# Substitutions in an antibody against the TRUD domain of pseudouridine synthase D

The target was the TRUD domain of *Thermus thermophilus* tRNA pseudouridine synthase D, an enzyme that converts uridine to pseudouridine. An antibody Fv was modeled against a largely helical site on it.

Target sequence: GVPNYYGPQRFGLGGLNPVRGYKLVKEGKGRGSPWLKRFLIGSLQSLLFNDWVALRMALGLYDRVVPGDWAKKHATGGEFLVEDPGEAERALRLEISATGPLFGKKYPEAQGEARAIEDEVLARYGLKREEFRARRGARRPIRV

Starting antibody: VH: QVQLQESGPGLVKPSETLSLTCTVSGFSVSLAIWHWVRQAPGKGLEWLGVIYPFGNTNYNTPFTSRLTISVDTSKNQFSLKLSSVTAADTAVYYCAREDFGYLDHWGQGTLVTVSS VL: EIVLTQSPDFQSVTPKEKVTITCRASQSVAFFLHWYQQKPDQSPKLLIKHRSTIESGIPSRFSGSGSGTDFTLTINSLEAEDAATYYCQQSLNGRSTFGQGTKLEIK

Here is the predicted structure of the unmutated complex.
């Protein structure tokens, strides 16, 4: 599998779309249509997902799962909460992969140490999960 | 090669404001996470605070009323202001760059003495 | 606030010996525990990041291990140049704290 990064088109000219999205989530203000505001917040979500992938790699967890991860089964597309450390062997065999966050509301949230990794990604920007309450969240697999 | 250099007065009078600047070379100050850490003579390391790429800050609890960290992108610098200093603020002050929690680049440190 | 307690505070050691320094956190810090070396009149130098990953350029005799609240820095065959003060740092949720330090001296 290969890393499931968002590409540069998502981030706009000079990489400024996430900065504008940041201002929208922090201040609740911004100019433009509702579509543009949604797009800019989506750009921030994508930046955070890419940082989550990079952090998983830095931790040696690219091809691993830990308790509290939401994993995706490659054969079926089904997602499940990892509770048993024995699932690590399935990740090494490419049967399952960890999923990362598109932060928002009403989506399966990571738990335990897996959640702590996602918290660190938010901390890089001084962000909190509740600041994304205007957006629906999702799980995105680390590799395809 | 990223380099960090602290600068500012080495002597500050009690009750005044300690003001330091960290000059960053080899990297854009706007693209990273920057910390201030201090060390009183003969003592351990004490984290003061952090400034994030988008301008948000987080300060160690005892310093929240006295500490300001800011960035000057035109000079590629970030700075520390600590108001109402006492002798307890005498320390070597370090600036540092963070990558995912750890501080991978440190300045050389500058001693600031608070004395009348 | 997360308190990091190192042990021992001070240790006098013989070259070639194995040295173990511990860091205990008052609550889990997950993976976000890092180790630094500081020699007299020098800035701290990163040794171990994220619990067990050795920083580039650091000799392989240094290693890190641990779980959630209990972490260990190991120097497998002490060299004279390893005389220094060692600090652990946790960085959970953007609010760092340091341990009080462990000073190693050569006998």
């Amino acid at each position: 599998g290969v890393p499931n990064y968002y590409g540069p088109q998502r981030f706009g000219l000079g990489g400024l779309n996430p900065v504008r999205g940041y201002k929208l989530v922090k201040e609740g203000k911004g100019r433009g249509s509702p579509w543009l505001k949604r797009f800019l917040i989506g750009s921030l979500q994508s930046l955070l997902f890419n940082d989550w992938v990079a952090l998983r790699m830095a931790l040696g967890l690219y091809d691993r799962v830990v308790p509290g991860d939401w994993a995706k089964k490659h054969a079926t597309g089904g997602e499940f909460l990892v509770e048993d450390p024995g699932e690590a062997e399935r990740a090494l065999r490419l049967e399952i992969s960890a999923t990362g966050p598109l932060f928002g509301k009403k989506y399966p949230e990571a738990q335990g140490e897996a959640r702590a990794i996602e918290d660190e990604v938010l901390a890089r920007y001084g962000l909190k999960r509740e600041e994304f309450r205007a957006r629906r969240g999702a799980r995105r697999p680390i590799r395809v | 090669q990223v380099q960090l250099q602290e600068s500012g007065p080495g002597l500050v009078k009690p009750s005044e404001t300690l003001s330091l600047t960290c000059t960053v070379s080899g990297f854009s100050v706007s693209l990273a996470i920057w910390h201030w850490v201090r060390q009183a003579p003969g003592k351990g390391l004490e984290w003061l605070g952090v400034i994030y790429p988008f301008g948000n800050t987080n300060y160690n609890t005892p310093f929240t009323s006295r500490l300001t960290i800011s960035v000057d992108t035109s000079k590629n610098q970030f700075s520390l202001k600590l108001s109402s200093v006492t002798a307890a603020d005498t320390a070597v002050y370090y600036c540092a760059r963070e990558d995912f929690g750890y501080l991978d680049h440190w300045g050389q440190g500058t001693l600031v003495t608070v004395s009348s | 606030e997360i308190v990091l307690t190192q042990s021992p505070d001070f240790q006098s050691v013989t070259p070639k010996e194995k040295v173990t320094i511990t860091c205990r956190a008052s609550q889990s810090v997950a993976f976000f525990l890092h180790w630094y070396q500081q020699k007299p009149d020098q800035s701290p130098k990163l040794l171990i990041k994220h619990r067990s990953t050795i920083e580039s350029g650091i000799p392989s005799r240094f290693s890190g291990s641990g779980s959630g609240t209990d972490f260990t820095l190991t120097i497998n065959s002490l060299e004279a140049e390893d005389a220094a003060t060692y600090y652990c740092q946790q960085s959970l949720n953007g609010r760092s704290t340091f341990g009080q330090g462990t000073k190693l001296e050569i006998k």

Numbering is sequential along each chain. Antibody residues are marked heavy or light, and unmarked residues belong to the target. All structures and binding effects were computed, not measured, so read them as predictions.

The site mixed nonpolar surface with charged E113, E120 and R124. Initially, heavy F54 lay against V19, Y22 and Y125, and heavy F100 against A54, L55 and R124. Light F31 covered L59, L61, E113 and I117, while light F32 met L55, A116, I117 and E120. Each mutant was built on and compared with the parent, meaning the best design so far.

## Mutant 1

Between the parent and the mutant carrying heavy F54E + F100W and light F32K + S91H, the parent was predicted to bind far better. No reliable pose emerged, so the new contacts were unknown. Placing charges where two phenylalanines had covered nonpolar surface was a plausible cause, though the other two substitutions added bulk that may also have mattered.

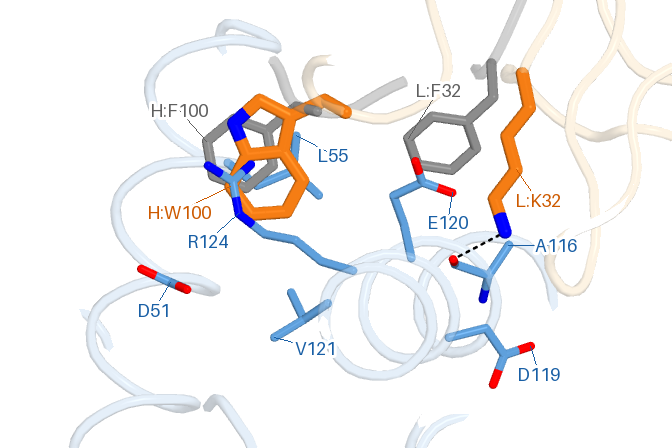
Heavy F100W and light F32K with L55, E120 and R124, showing old side chains in gray, new ones in orange and target residues in blue. Each close-up shows one of several predicted models, with close polar atoms joined by dashes; the text counts only contacts that most of the models share.

## Mutant 2

With heavy F54I + light F32L, predicted affinity fell. The pose shifted: heavy I54 kept Y22 but traded V19 and Y125 for K23, and light L32 retained only E120. Both replacements were hydrophobic, suggesting that at least one position also needed the breadth of an aromatic ring.

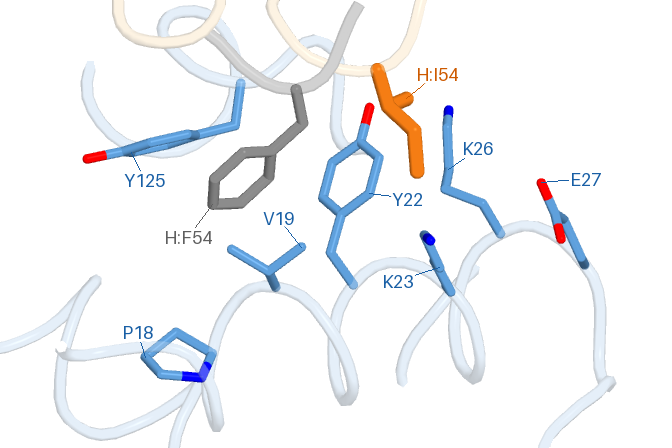
Heavy F54I with target V19, Y22, K23 and Y125.

## Mutant 3

Heavy F54Y + N56H strengthened modeled binding, and this mutant became the parent. Heavy Y54 kept the ring contacts with V19, Y22 and Y125 while adding a hydroxyl. At heavy 56, a hydrogen bond to the G126 backbone gave way to packing against Y125 and G126. The broader contact may have helped, but neither substitution was tested alone.

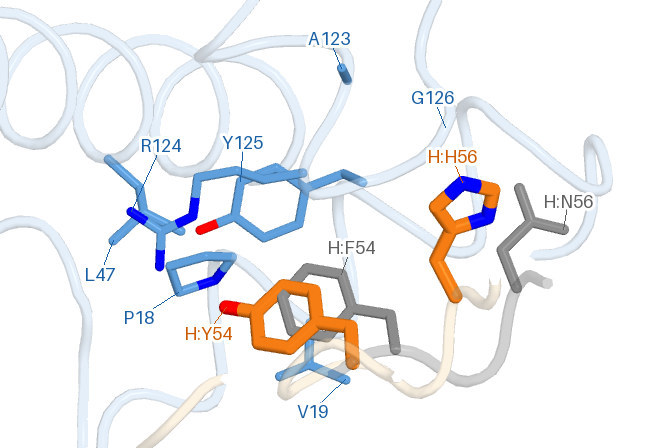
Heavy F54Y + N56H with target V19, Y125 and G126.

## Mutant 4

Taking on heavy I33S + G101T and light F31Y was predicted to enhance engagement, and all three were carried forward. Heavy T101 reached E120, where glycine had made no lasting contact, while heavy S33 largely withdrew from R124. Light Y31 kept the same neighbors as phenylalanine.

Elsewhere, light R51 gained a salt bridge with E113, although light F32 lost I117 and heavy E98 approached the similarly charged E120. The new packing and ion pair may have outweighed those costs.

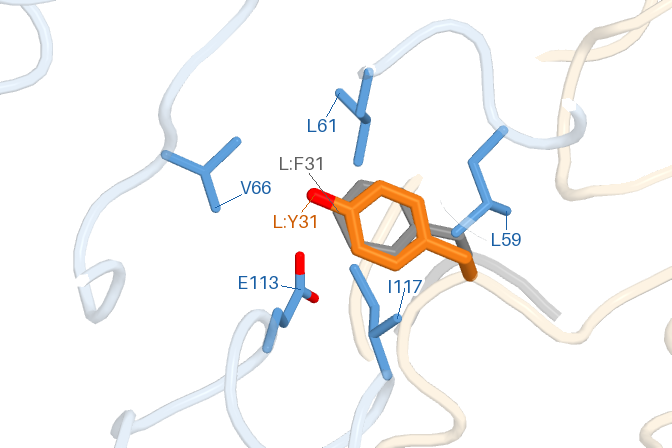
Light F31Y with target L59, L61, E113 and I117.

## Mutant 5

Of the parent and the heavy Y52H + light N93S mutant, neither was clearly the better predicted binder, so the parent stayed. Histidine rested against R124 as tyrosine had. Light 93 hydrogen-bonded to E120 through its backbone, which probably explained why serine could keep that bond.

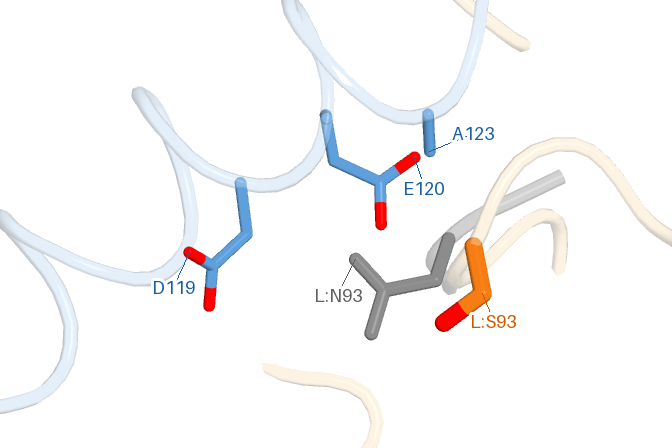
Light N93S with target D119, E120 and A123.

## Mutant 6

With heavy F100Y + Y102V, computed affinity stayed about where it was, and the pair was set aside. Either ring at heavy 100 lay against A54, L55 and A58, and neither residue at heavy 102 made steady contact. A new hydrogen bond from heavy S33 to R124 came as light F32 lost L55.

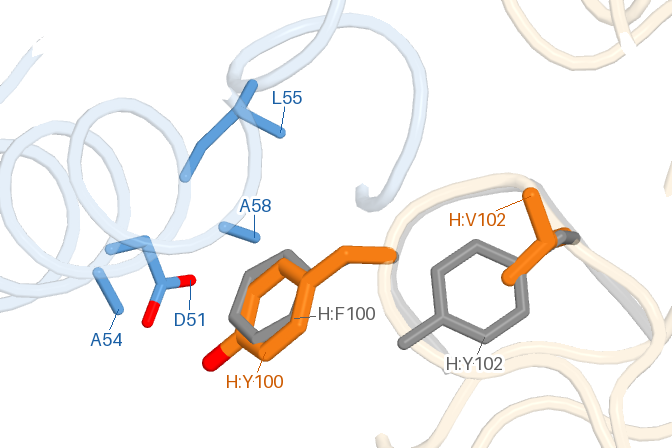
Heavy F100Y + Y102V with target A54, L55 and A58.

## Mutant 7

Heavy Y54F + F100Y + T101N left predicted binding essentially unchanged and was not kept. Both rings retained their partners, and heavy N101 added a hydrogen bond to the existing contact with E120. The hydroxyl at heavy 54 thus seemed dispensable here, unless the other substitutions compensated for its removal.

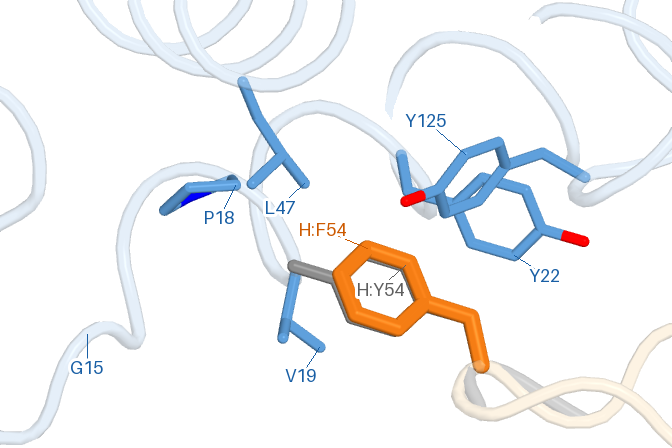
Heavy Y54F with target P18, V19, Y22, L47 and Y125.

## Mutant 8

When the antibody took on heavy S33D and light S91N + L92N, its expected engagement was preserved, and the parent was retained. Heavy D33 turned a glancing contact with R124 into a salt bridge, while both light positions still only grazed the target. Charged groups must shed water to pair, which may explain why the bridge brought no evident gain.

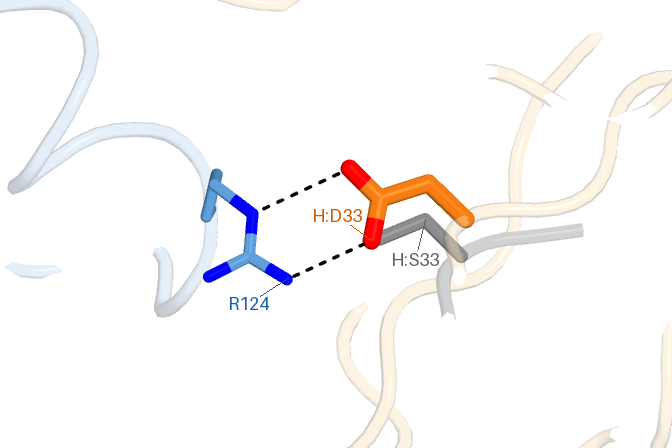
Heavy S33D with target R124.

## Mutant 9

Between the parent and the mutant carrying heavy Y52H + D99L + F100Y and light L92Q, the mutant was predicted to bind slightly better, and it became the parent. Heavy 52 and 100 kept their partners, heavy 99 had no stable contact before or after, and light Q92 brushed A116 as well as E120.

The clearer changes were next door: heavy P53 met R124, and the light G94 backbone hydrogen-bonded to E120. Subtle loop adjustments might explain the small gain, but no single substitution could be credited.

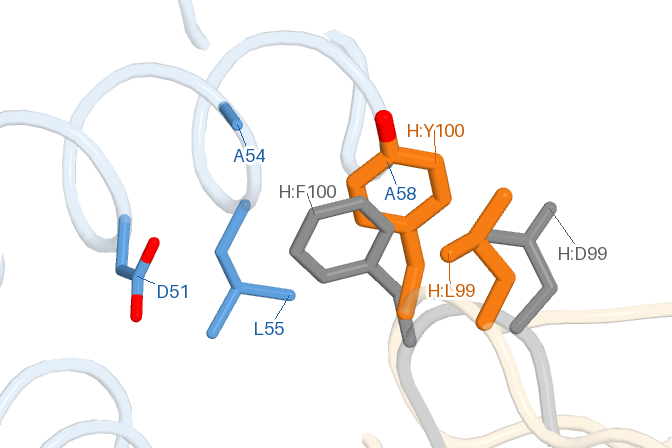
Heavy D99L + F100Y with target A54, L55 and A58.

## Mutant 10

With heavy T101G + light A30G, modeled affinity held roughly level, and the parent stayed. The glycines gave up contacts with E120 and E113, respectively, and light R51 lost its salt bridge. In possible compensation, light Y31 hydrogen-bonded to E113 and heavy E98 no longer sat near E120.

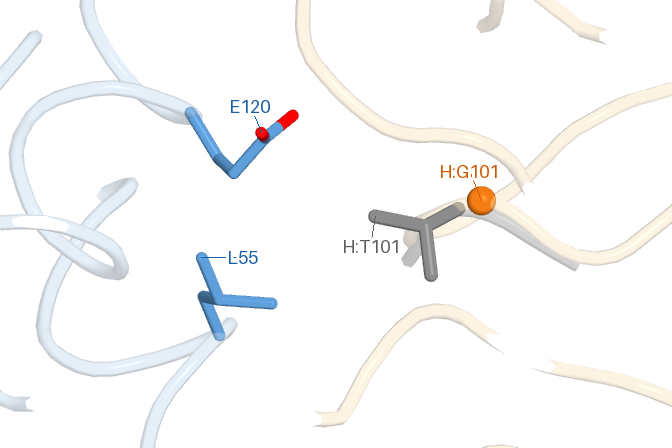
Heavy T101G with target L55 and E120.

## Mutant 11

Heavy H56T with light R51Y + N93Y weakened predicted binding. Heavy T56 kept its packing and added hydrogen bonds to Y22 and the Y125 backbone, and light Y93 kept its backbone bond. However, light Y51 lost the E113 salt bridge, and heavy T101 and light G94 let go of E120. Mutant 10 had tolerated those same losses, so the contacts did not fully explain the decline.

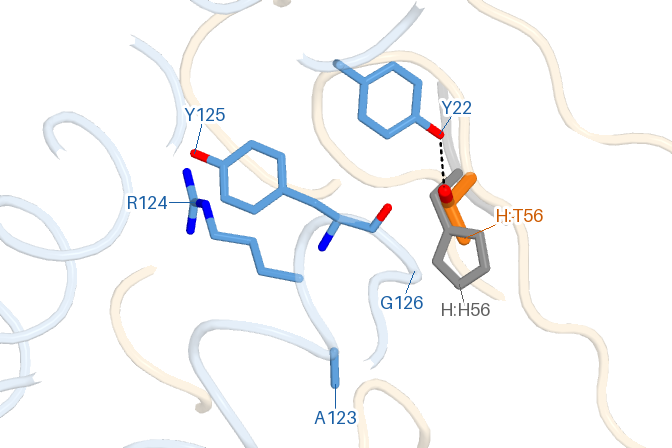
Heavy H56T with target Y22, Y125 and G126.

## Mutant 12

Adopting heavy H56D and light A30N + Y31R was expected to preserve engagement, so the parent remained. Heavy D56 still lay against Y125 and G126, while light N30 left E113 and skimmed A116. Light R31 lost L61 and I117 but took over the E113 salt bridge from light R51, perhaps offsetting the reduced packing.

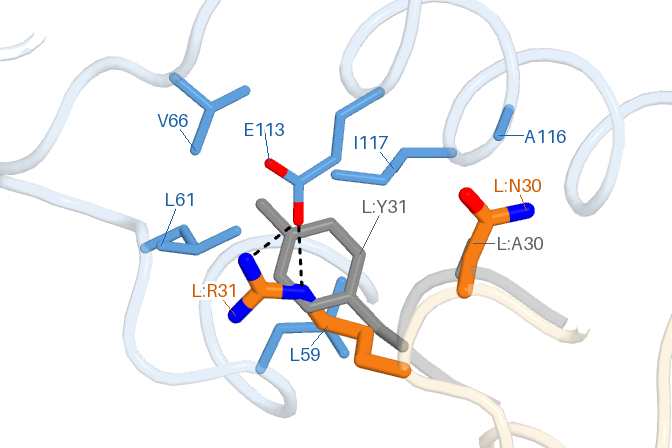
Light A30N + Y31R with target L59, L61, E113 and I117.

## Mutant 13

Comparing the parent with the heavy L31G + H52F and light S52T mutant, the prediction favored neither, and nothing was carried forward. Heavy 31 lost only a faint contact with R124, and light 52 remained off the target. Heavy F52 rested against R124 like histidine and tyrosine before it, suggesting that several flat rings could suit this arginine.

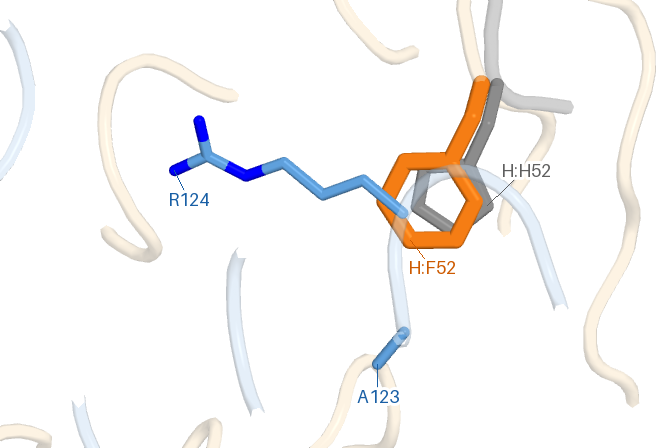
Heavy H52F with target A123 and R124.

## Mutant 14

With heavy P53L and light Y31Q + H50E + S91H, predicted affinity fell sharply. Heavy 53 moved from R124 to Y125, light Q31 lost L59 and L61, and light E50 lost A58 while bringing a negative charge near E113. Repulsion and poorer nonpolar coverage may have outweighed a new hydrogen bond from light H91 to E120.

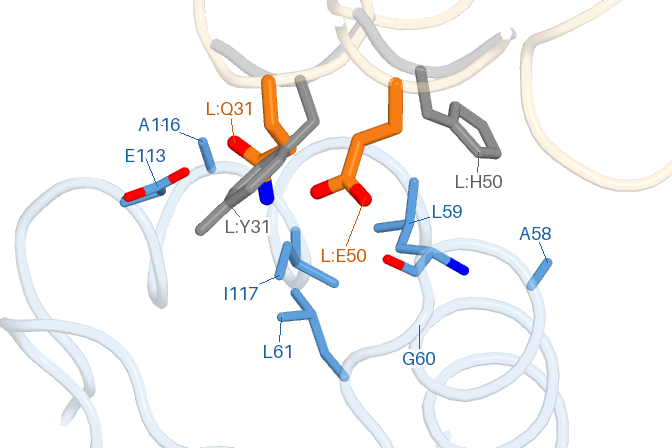
Light Y31Q + H50E with target A58, L59, L61 and E113.

## Mutant 15

Heavy L31Y with light F32M + H50E greatly weakened modeled binding. Heavy Y31 found no steady partner. Light M32 exchanged L55 and A116 for L59, and heavy Y100 also lost L55. Light E50 still touched A58 and L59, placing a carboxylate against nonpolar surface. Either that mismatch or the uncovering of L55 could have been costly.

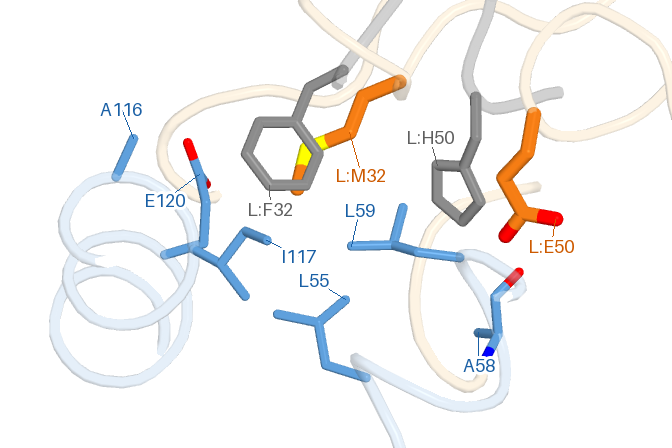
Light F32M + H50E with target L55, A58, L59 and A116.

## The resulting design and what the site favored

Mutant 9 was the best overall and was predicted to bind far better than the starting antibody. It carried heavy I33S + Y52H + F54Y + N56H + D99L + F100Y + G101T and light F31Y + L92Q.

Final antibody: VH: QVQLQESGPGLVKPSETLSLTCTVSGFSVSLASWHWVRQAPGKGLEWLGVIHPYGHTNYNTPFTSRLTISVDTSKNQFSLKLSSVTAADTAVYYCARELYTYLDHWGQGTLVTVSS VL: EIVLTQSPDFQSVTPKEKVTITCRASQSVAYFLHWYQQKPDQSPKLLIKHRSTIESGIPSRFSGSGSGTDFTLTINSLEAEDAATYYCQQSQNGRSTFGQGTKLEIK

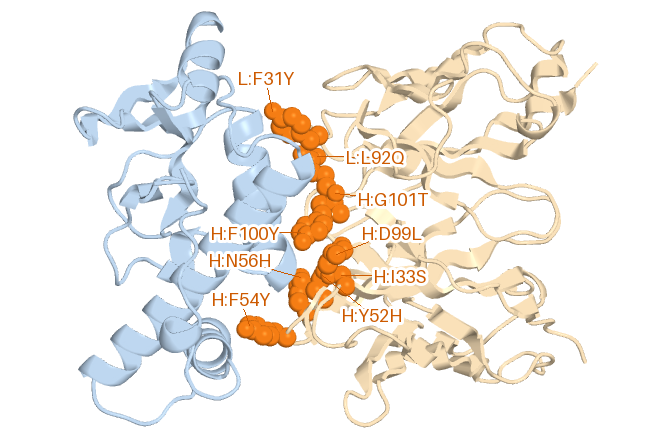
The final complex, with the target in pale blue, the antibody in pale orange and side chains that differ from the start as orange spheres.

The predictions favored aromatic rings over the target's nonpolar patches: tyrosine or phenylalanine at heavy 54 against V19, Y22 and Y125, either ring at heavy 100 against A54, L55 and A58, and phenylalanine at light 32 across L55, A116 and E120. Light H50 and light Y31 extended that coverage over L59, although arginine was tolerated at light 31, where it paired with E113.

Around this core, the models accepted several rings at heavy 52 against R124, and histidine or aspartate at heavy 56 against Y125 and G126. E120 took backbone hydrogen bonds from light 93 and 94, while extra polar bonds did not reliably improve predicted affinity.

Because substitutions always came in groups, the cautions remained inferences. The predictions argued against removing the ring at heavy 54 or light 32, placing glutamate at light 50, or enlarging light 91 to histidine.